# Side-chain swaps in a nanobody against a Sphingomonas STAS/SEC14 protein

The target is a STAS/SEC14 domain-containing protein from Sphingomonas.

Target sequence: MTLIPIADDPAFAAGIDPATRRLDFALFGHWDLPTVTRFETAIRATVARLPSLGIRPGDQVALFDTTRFTVQSPDVLAALGRIASDPRVTSRRIALVLASALLRMQAKRAMPHLAFFDSRDAALGWLAGNEPPPA

Starting nanobody, numbered sequentially along the chain: QVQLVESGGGLVQAGDSLRLSCAASGRTSDLVSLGWFRQAPGKERERVASIFLPDDYTDYADSVKGRFTISRDNAKRTLYLQMNTLKPEDTAVYYCAARDDYFIAYWGQGTQVTVSS

Predicted complex (target, then binder):
């Protein structure tokens, strides 16, 4: 696997795996709204890179590793939900990997169209296939 | 599985130069980025400069562009930050960081840089 790193921030990292047409994001810690703004900029930069790799924007899948992401305030979750619904940055399949049952319940309420997983391996398996998201 | 140790911090005057070093040990084969971050008192940690591997593409925060240079010596497993034309607002604890291909971050202990006017 050859990941192309795109962004490196204290609160998140971003990259592209062109072999699987996948965007990889990892989120860390407790965020404020300025951090969400930097994250949105990084997502846009990552999507903007796709044509140079021969990937039509929207044809990619996305993995968000939130296992090191703590419980967030309602305003941060709302802002993240708006980004998750933005058609300019959307992906064909979006998987979140979570370690916290509480964060999982909050994310499902805010972003019900995303698929949720307990492990990276399960998420990657789903992103590679055509099966429906798990319940 | 990566250990990082910074050195080279200190007290300098505005306009001076300083070079930070970061020695890496442990398992470094899966790293995708190396970087310098800093945290000033009362502020959040911010990115200063990054090297993205393996092509060594570099990127800088706007506040340091043209003054700071990130580099590495792969044979010595050492990351450098050359800081020229230092300003009082560059005063911070500087951290060396590395990330692997799962974005697990490894941090050094930090080294203090103080720039007096």
């Amino acid at each position: 696997m050859t990941l192309i790193p795109i962004a490196d921030d204290p609160a998140f990292a971003a990259g592209i795996d062109p072999a699987t047409r996948r965007l990889d994001f990892a989120l860390f810690g407790h965020w404020d709204l300025p951090t969400v703004t930097r994250f949105e900029t990084a997502i846009r930069a990552t999507v903007a890179r796709l044509p140079s790799l021969g990937i039509r924007p929207g044809d990619q899948v996305a993995l968000f590793d939130t296992t090191r992401f703590t419980v967030q305030s309602p305003d941060v979750l709302a802002a993240l939900g708006r980004i998750a619904s933005d058609p300019r940055v959307t992906s064909r399949r979006i998987a979140l990997v979570l370690a916290s049952a509480l964060l999982r319940m909050q994310a499902k309420r805010a972003m019900p169209h995303l698929a949720f997983f307990d492990s990276r391996d399960a998420a990657l398996g789903w992103l590679a296939g055509n099966e429906p998201p798990p319940a | 599985q990566v250990q990082l140790v910074e050195s080279g911090g200190g007290l300098v005057q505005a306009g001076d130069s300083l070079r930070l070093s970061c020695a890496a040990s442990g398992r470094t084969s899966d790293l995708v980025s190396l970087g310098w971050f800093r945290q000033a008192p009362g502020k959040e940690r911010e990115r200063v400069a990054s090297i993205f591997l393996p092509d060594d593409y570099t990127d800088y925060a706007d506040s340091v562009k043209g003054r700071f240079t990130i580099s590495r010596d792969n044979a010595k497993r050492t990351l450098y930050l050359q800081m020229n034309t230092l300003k009082p607002e560059d005063t911070a604890v500087y951290y060396c960081a590395a990330r692997d291909d799962y974005f697990i971050a490894y941090w050094g202990q930090g080294t203090q840089v103080t720039v007096s006017s």

Structures and outcomes are computed, not measured, with each effect judged by comparing modelled interfaces.

## I104V

What happens when I104V shortens a side chain in the nanobody's CDR3?

Prediction: The swap is neutral, and the starting design remains the current lead. Isoleucine and valine both only graze the target's Arg68, so the missing carbon probably contributed little.

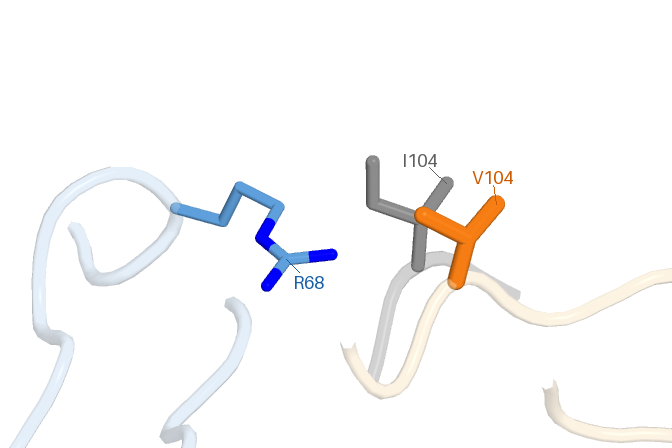
I104V beside Arg68, with the old side chain gray, the new one orange and target residues blue. Dashes in these pictures mark polar contacts in a single prediction; the description keeps to bonds found in a majority of the models.

## V32R/S33P

How does CDR1 respond to V32R/S33P?

Prediction: The mutant is a far poorer predicted binder and is dropped. Val32 and Ser33 lightly touch the target's Pro5 and Asp8, respectively, whereas the mutant cannot be placed reliably. Arginine may crowd the site, or proline may distort the loop.

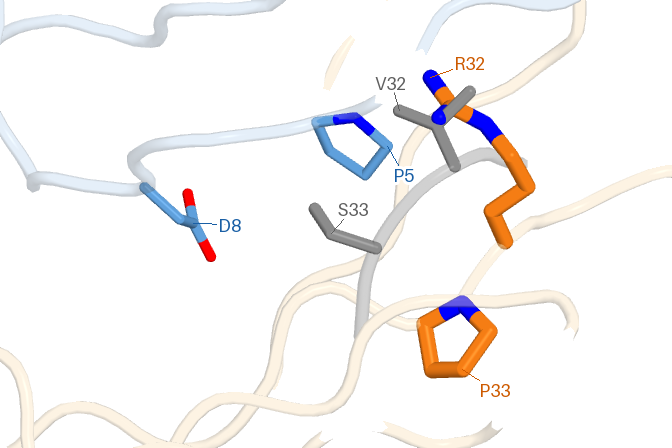
V32R/S33P laid onto the earlier pose, with target Pro5 and Asp8.

## R99G/I104L

What does R99G/I104L do in CDR3?

Prediction: Predicted affinity decreases sharply, and the lead stays. Arg99 forms a salt bridge with the target's Asp8, hydrogen-bonds to the Asp9 backbone and rests against Ala13 and Phe28. The mutant has no dependable binding mode. Since Ile104 only skims target Arg68, losing arginine is the likelier cause, though it is not tested alone.

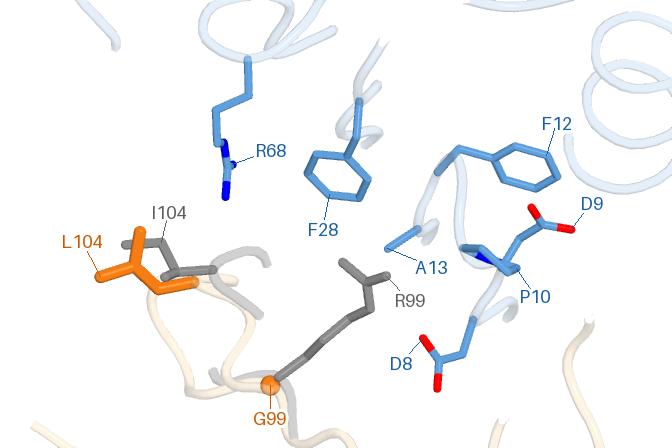
R99G/I104L laid onto the earlier pose, with target residues including Asp8, Asp9, Phe28 and Arg68.

## Y102G

What follows when Y102G removes a CDR3 ring?

Prediction: The swap is predicted to be deleterious and is not kept. Tyr102 lies against Arg120, in a target helix, while glycine only brushes target Arg68. The nanobody's Ser33 gains a hydrogen bond to target Asp8, apparently too little to offset the lost packing or a floppier loop.

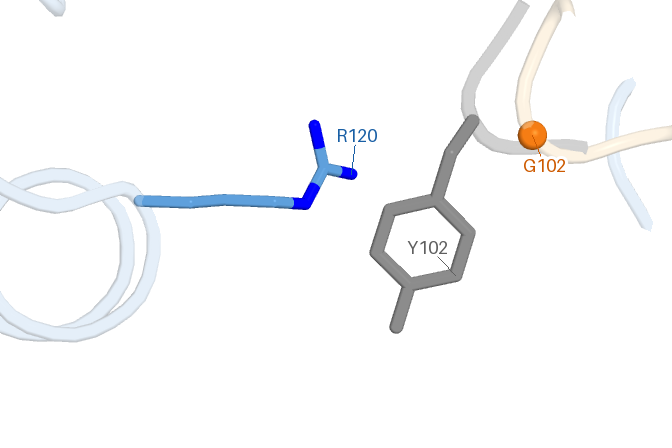
Y102G with target Arg120.

## S33T/F103W

How does S33T/F103W, enlarging one residue each in CDR1 and CDR3, fare?

Prediction: This mutant is a better predicted binder and becomes the current lead. Phe103 sits against the target's Leu3, Ala13, Ala14, Asp24, Phe25 and Ala26. Tryptophan gives up Phe25 but reaches Pro5 and Gly15, and it hydrogen-bonds to Asp24, which a phenyl ring cannot do. The backbone hydrogen bond to target Arg68 persists.

Meanwhile, Thr33 packs against target Pro5, where serine only grazed Asp8. Either swap could contribute.

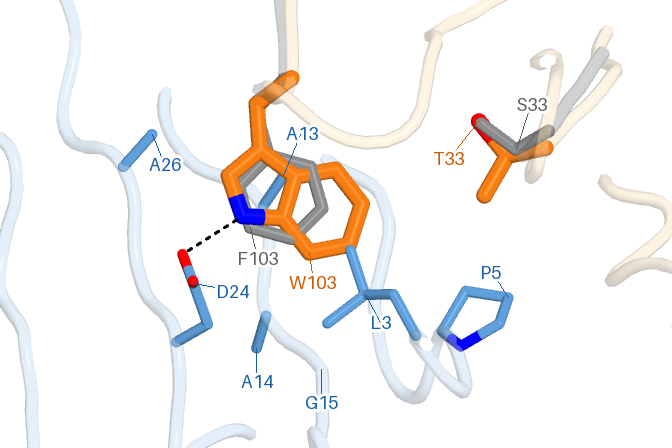
S33T/F103W with target residues including Leu3, Pro5, Gly15 and Asp24.

## S29G/R99T

What comes of S29G/R99T, in CDR1 and CDR3?

Prediction: The mutant is far inferior by the score and is discarded. Ser29 has no lasting target contact, while Arg99 pairs with the target's Asp8. The mutant's placement is uncertain. Threonine, like glycine earlier, lacks arginine's reach and charge, which suggests a shared cause, although both mutants carry a second swap.

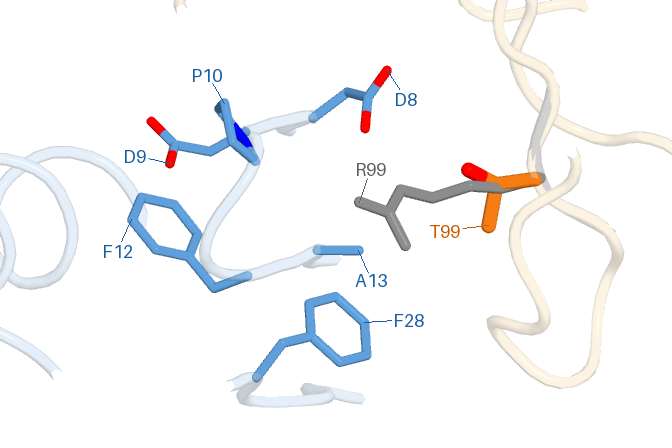
R99T laid onto the earlier pose, with target residues including Asp8, Asp9, Ala13 and Phe28.

## W103F

What if W103F restores the original CDR3 ring while Thr33 stays?

Prediction: Predicted affinity decreases, so Trp103 is retained. Phenylalanine regains the target's Phe25 but loses Pro5, Gly15 and the hydrogen bond to Asp24. The nanobody's Thr33 also stops packing against Pro5. This reversal isolates a benefit from tryptophan, probably through its broader ring and its hydrogen-bond donor.

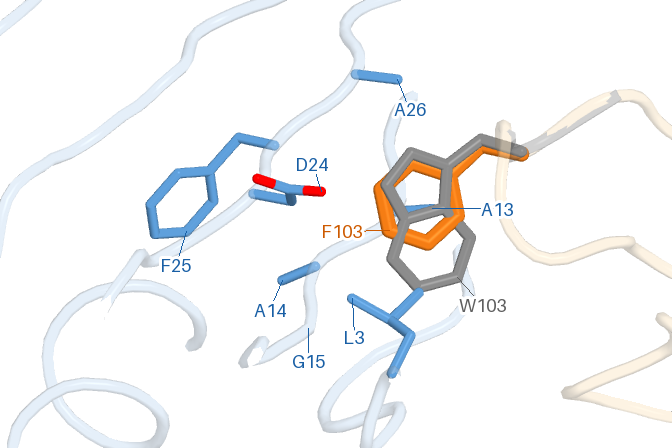
W103F with target residues including Gly15, Asp24 and Phe25.

## D30N

What is the effect of removing a CDR1 charge with D30N?

Prediction: The swap is predicted to be neutral, and the lead keeps Asp30. Neither side chain stays in contact with the target, so the charge appears to matter little here.

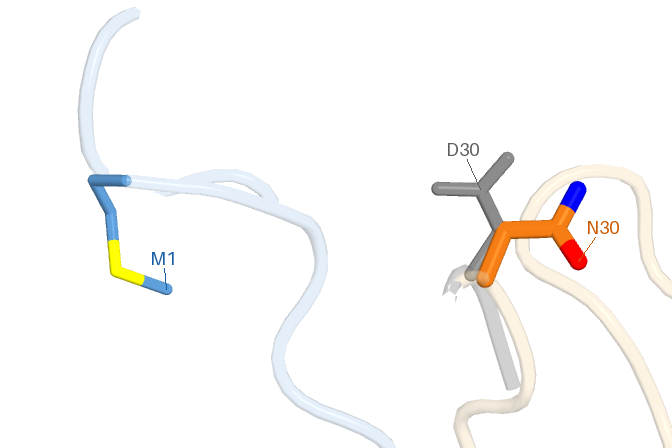
D30N with target Met1.

## L31F/L53V

How do the hydrophobic swaps L31F/L53V, in CDR1 and CDR2, play out?

Prediction: They give a much poorer predicted binder and are left behind. Leu31 makes no persistent target contact, and Leu53 just reaches the target's Pro5, yet no reliable complex emerges for the mutant. The contacts do not explain this; the leucines may help shape their loops.

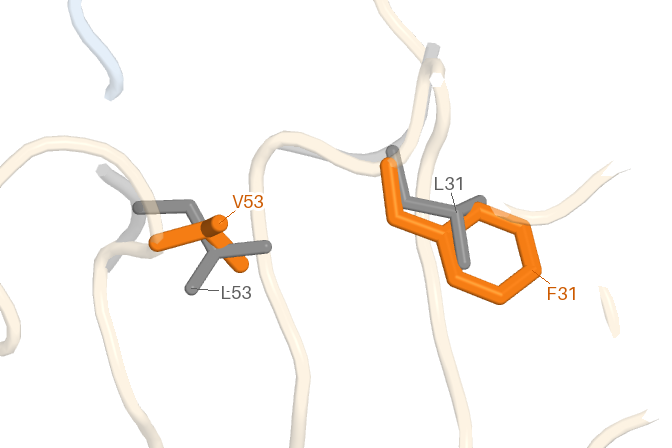
L31F/L53V laid onto the earlier pose, with no target residue close enough to be drawn.

## S50V/F52Y

Where does S50V/F52Y, trading one CDR2 hydroxyl for another, leave the design?

Prediction: Predicted affinity decreases steeply, and the lead is unchanged. In the lead, Ser50 only lightly meets the target's Asp8, and Phe52 lies along the strand from Pro5 to Asp8. Val50 now presses on Asp8, while Tyr52 keeps Pro5 through Ala7 and hydrogen-bonds to the Asp8 backbone.

The nanobody's Thr33 gains a hydrogen bond to Asp8, but its framework Arg47 loses one to that residue's backbone. Valine may be a poor neighbor for a carboxylate, or tyrosine may displace Arg47. New hydrogen bonds evidently do not guarantee a gain.

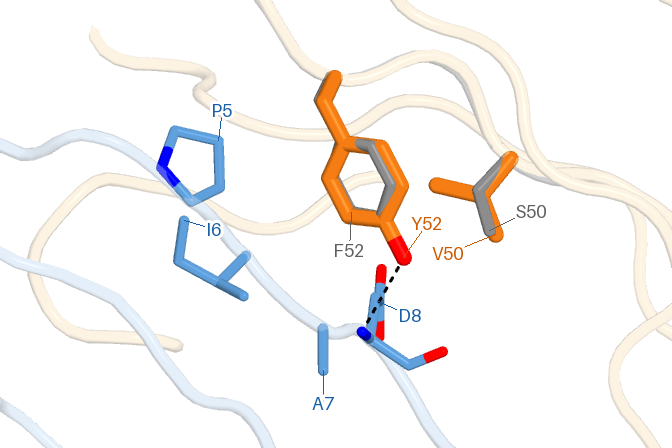
S50V/F52Y with target Pro5, Ile6, Ala7 and Asp8.

## D30T

How does a branched side chain fare in CDR1 with D30T?

Prediction: Predicted affinity is essentially unchanged, and Asp30 stays. Like aspartate and asparagine, threonine makes no sustained target contact, suggesting that this position accepts various small polar residues.

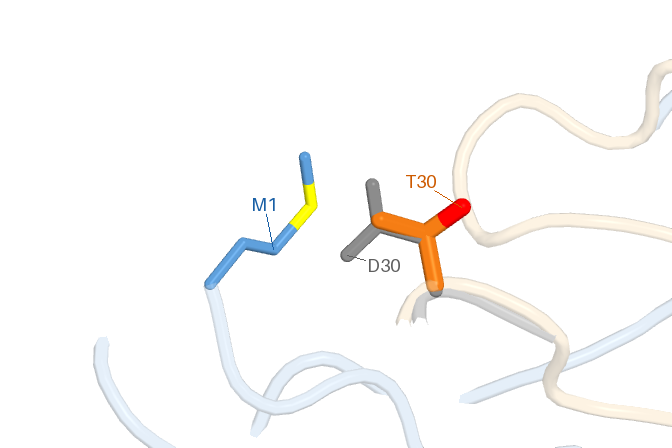
D30T with target Met1.

## W103H

What does W103H, another nitrogen-bearing ring in CDR3, bring?

Prediction: The swap is predicted to be strongly deleterious, so tryptophan remains. Trp103 covers a largely nonpolar target patch and hydrogen-bonds to its Asp24, whereas the histidine mutant has no trustworthy placement. Histidine can donate a hydrogen bond too, but it is probably too small and polar. With phenylalanine faring in between, nonpolar surface seems the first requirement.

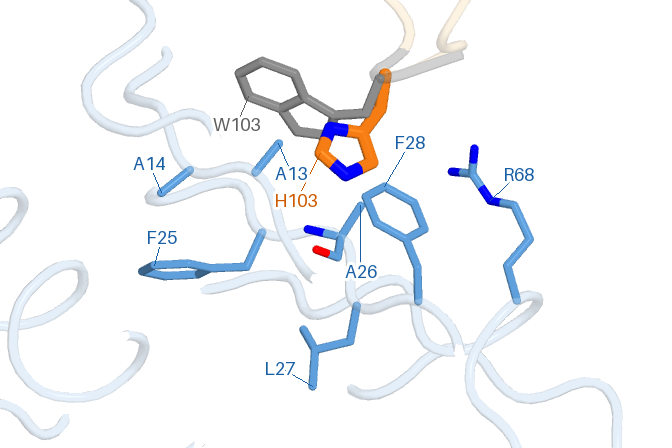
W103H laid onto the earlier pose, with target residues including Ala13, Ala14, Phe25 and Ala26.

## Y102R/I104T

How does the target receive Y102R/I104T in CDR3?

Prediction: The mutant is superior by the score and takes over as the current lead. Arg102 packs against the target's Arg120, as tyrosine did, and adds a backbone hydrogen bond to target Arg68. Thr104, like isoleucine, only skims Arg68.

Like charges now sit close together, but arginines can stack their flat ends, which may soften the repulsion. Tyrosine and arginine both offer packing that glycine cannot, though neither swap here can claim the gain alone.

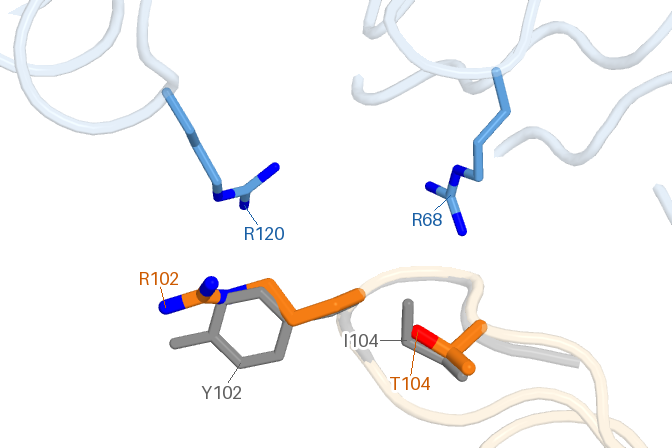
Y102R/I104T with target Arg68 and Arg120.

## A105S

What does adding a hydroxyl to CDR3 through A105S do?

Prediction: Predicted affinity increases, and this mutant becomes the current lead. Ala105 has no regular target contact, while serine lightly touches the target's Phe28 and Arg68. Elsewhere, the nanobody's Arg47 and Ser50 close in on target Asp8, with Ser50 hydrogen-bonding to it, and Arg102 loses its backbone bond to Arg68. The benefit may be indirect, from a subtle reseating of the nanobody.

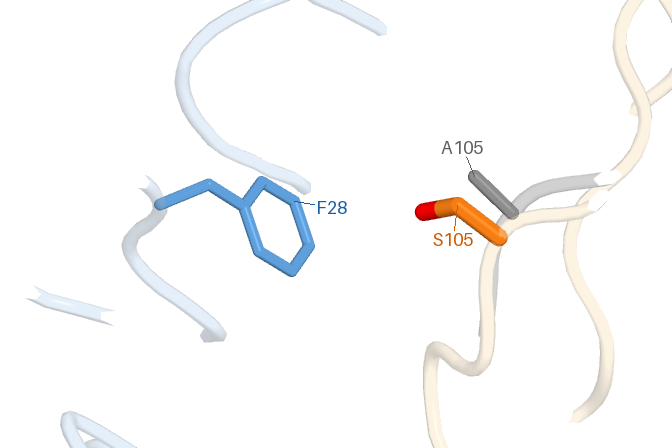
A105S with target Phe28.

## T33R/T104W

What results from T33R/T104W, which enlarges residues in CDR1 and CDR3?

Prediction: The mutant is a far poorer predicted binder and is set aside. Thr33 fits against the target's Pro5 and Asp8, and Thr104 grazes its Arg68; the mutant yields no convincing complex. Arginine could in principle pair with Asp8, but the nanobody's Arg47 and Arg99 are already there. Crowding by either new side chain is plausible.

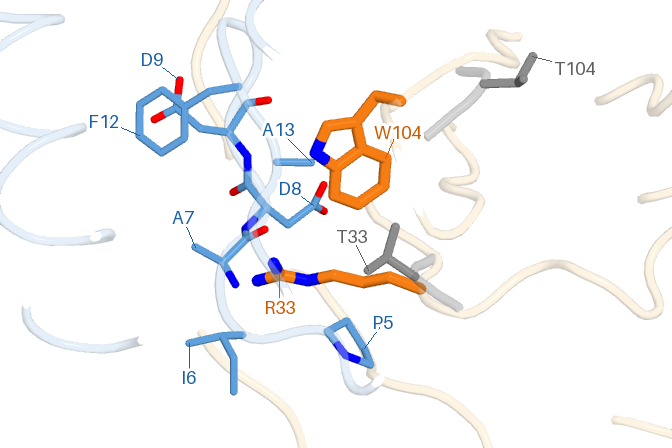
T33R/T104W laid onto the earlier pose, with target residues including Pro5, Asp8 and Asp9.

## The resulting design

The overall best carries S33T/Y102R/F103W/I104T/A105S. It is a far better predicted binder than the start, with a confidently modelled interface.

Final sequence: QVQLVESGGGLVQAGDSLRLSCAASGRTSDLVTLGWFRQAPGKERERVASIFLPDDYTDYADSVKGRFTISRDNAKRTLYLQMNTLKPEDTAVYYCAARDDRWTSYWGQGTQVTVSS

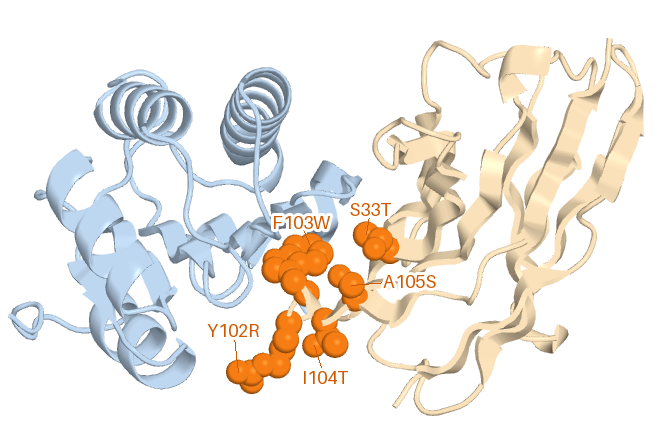
The final complex, with the target pale blue, the nanobody pale orange and side chains that differ from the start as orange spheres.

## What this target wants

The predictions favor a binder that surrounds the target's Asp8 with polar partners: Arg99 for the salt bridge, Ser50 for a hydrogen bond and Arg47 for its backbone. Nonpolar packing flanks these, with the nanobody's Phe52 along target Pro5 to Asp8, Phe37 against Asp9 and Pro10, and Val32 and Thr33 against Pro5.

At nanobody position 103, they favor a large aromatic with a hydrogen-bond donor, tryptophan, which covers the target's Ala13 to Gly15 and Ala26 and bonds to Asp24. Position 102 appears to need a side chain long enough to lie against target Arg120, and serine is preferred to alanine at 105. Position 30 accepts the small polar residues tried, and 104 accommodates isoleucine, valine or threonine.

The predictions disfavor smaller rings at 103 and glycine at 102. On the less specific evidence of paired swaps, they also argue against replacing Arg99, putting arginine or proline at 32 and 33, adding great bulk at 104, altering Ser50 and Phe52, or disturbing Leu31 and Leu53.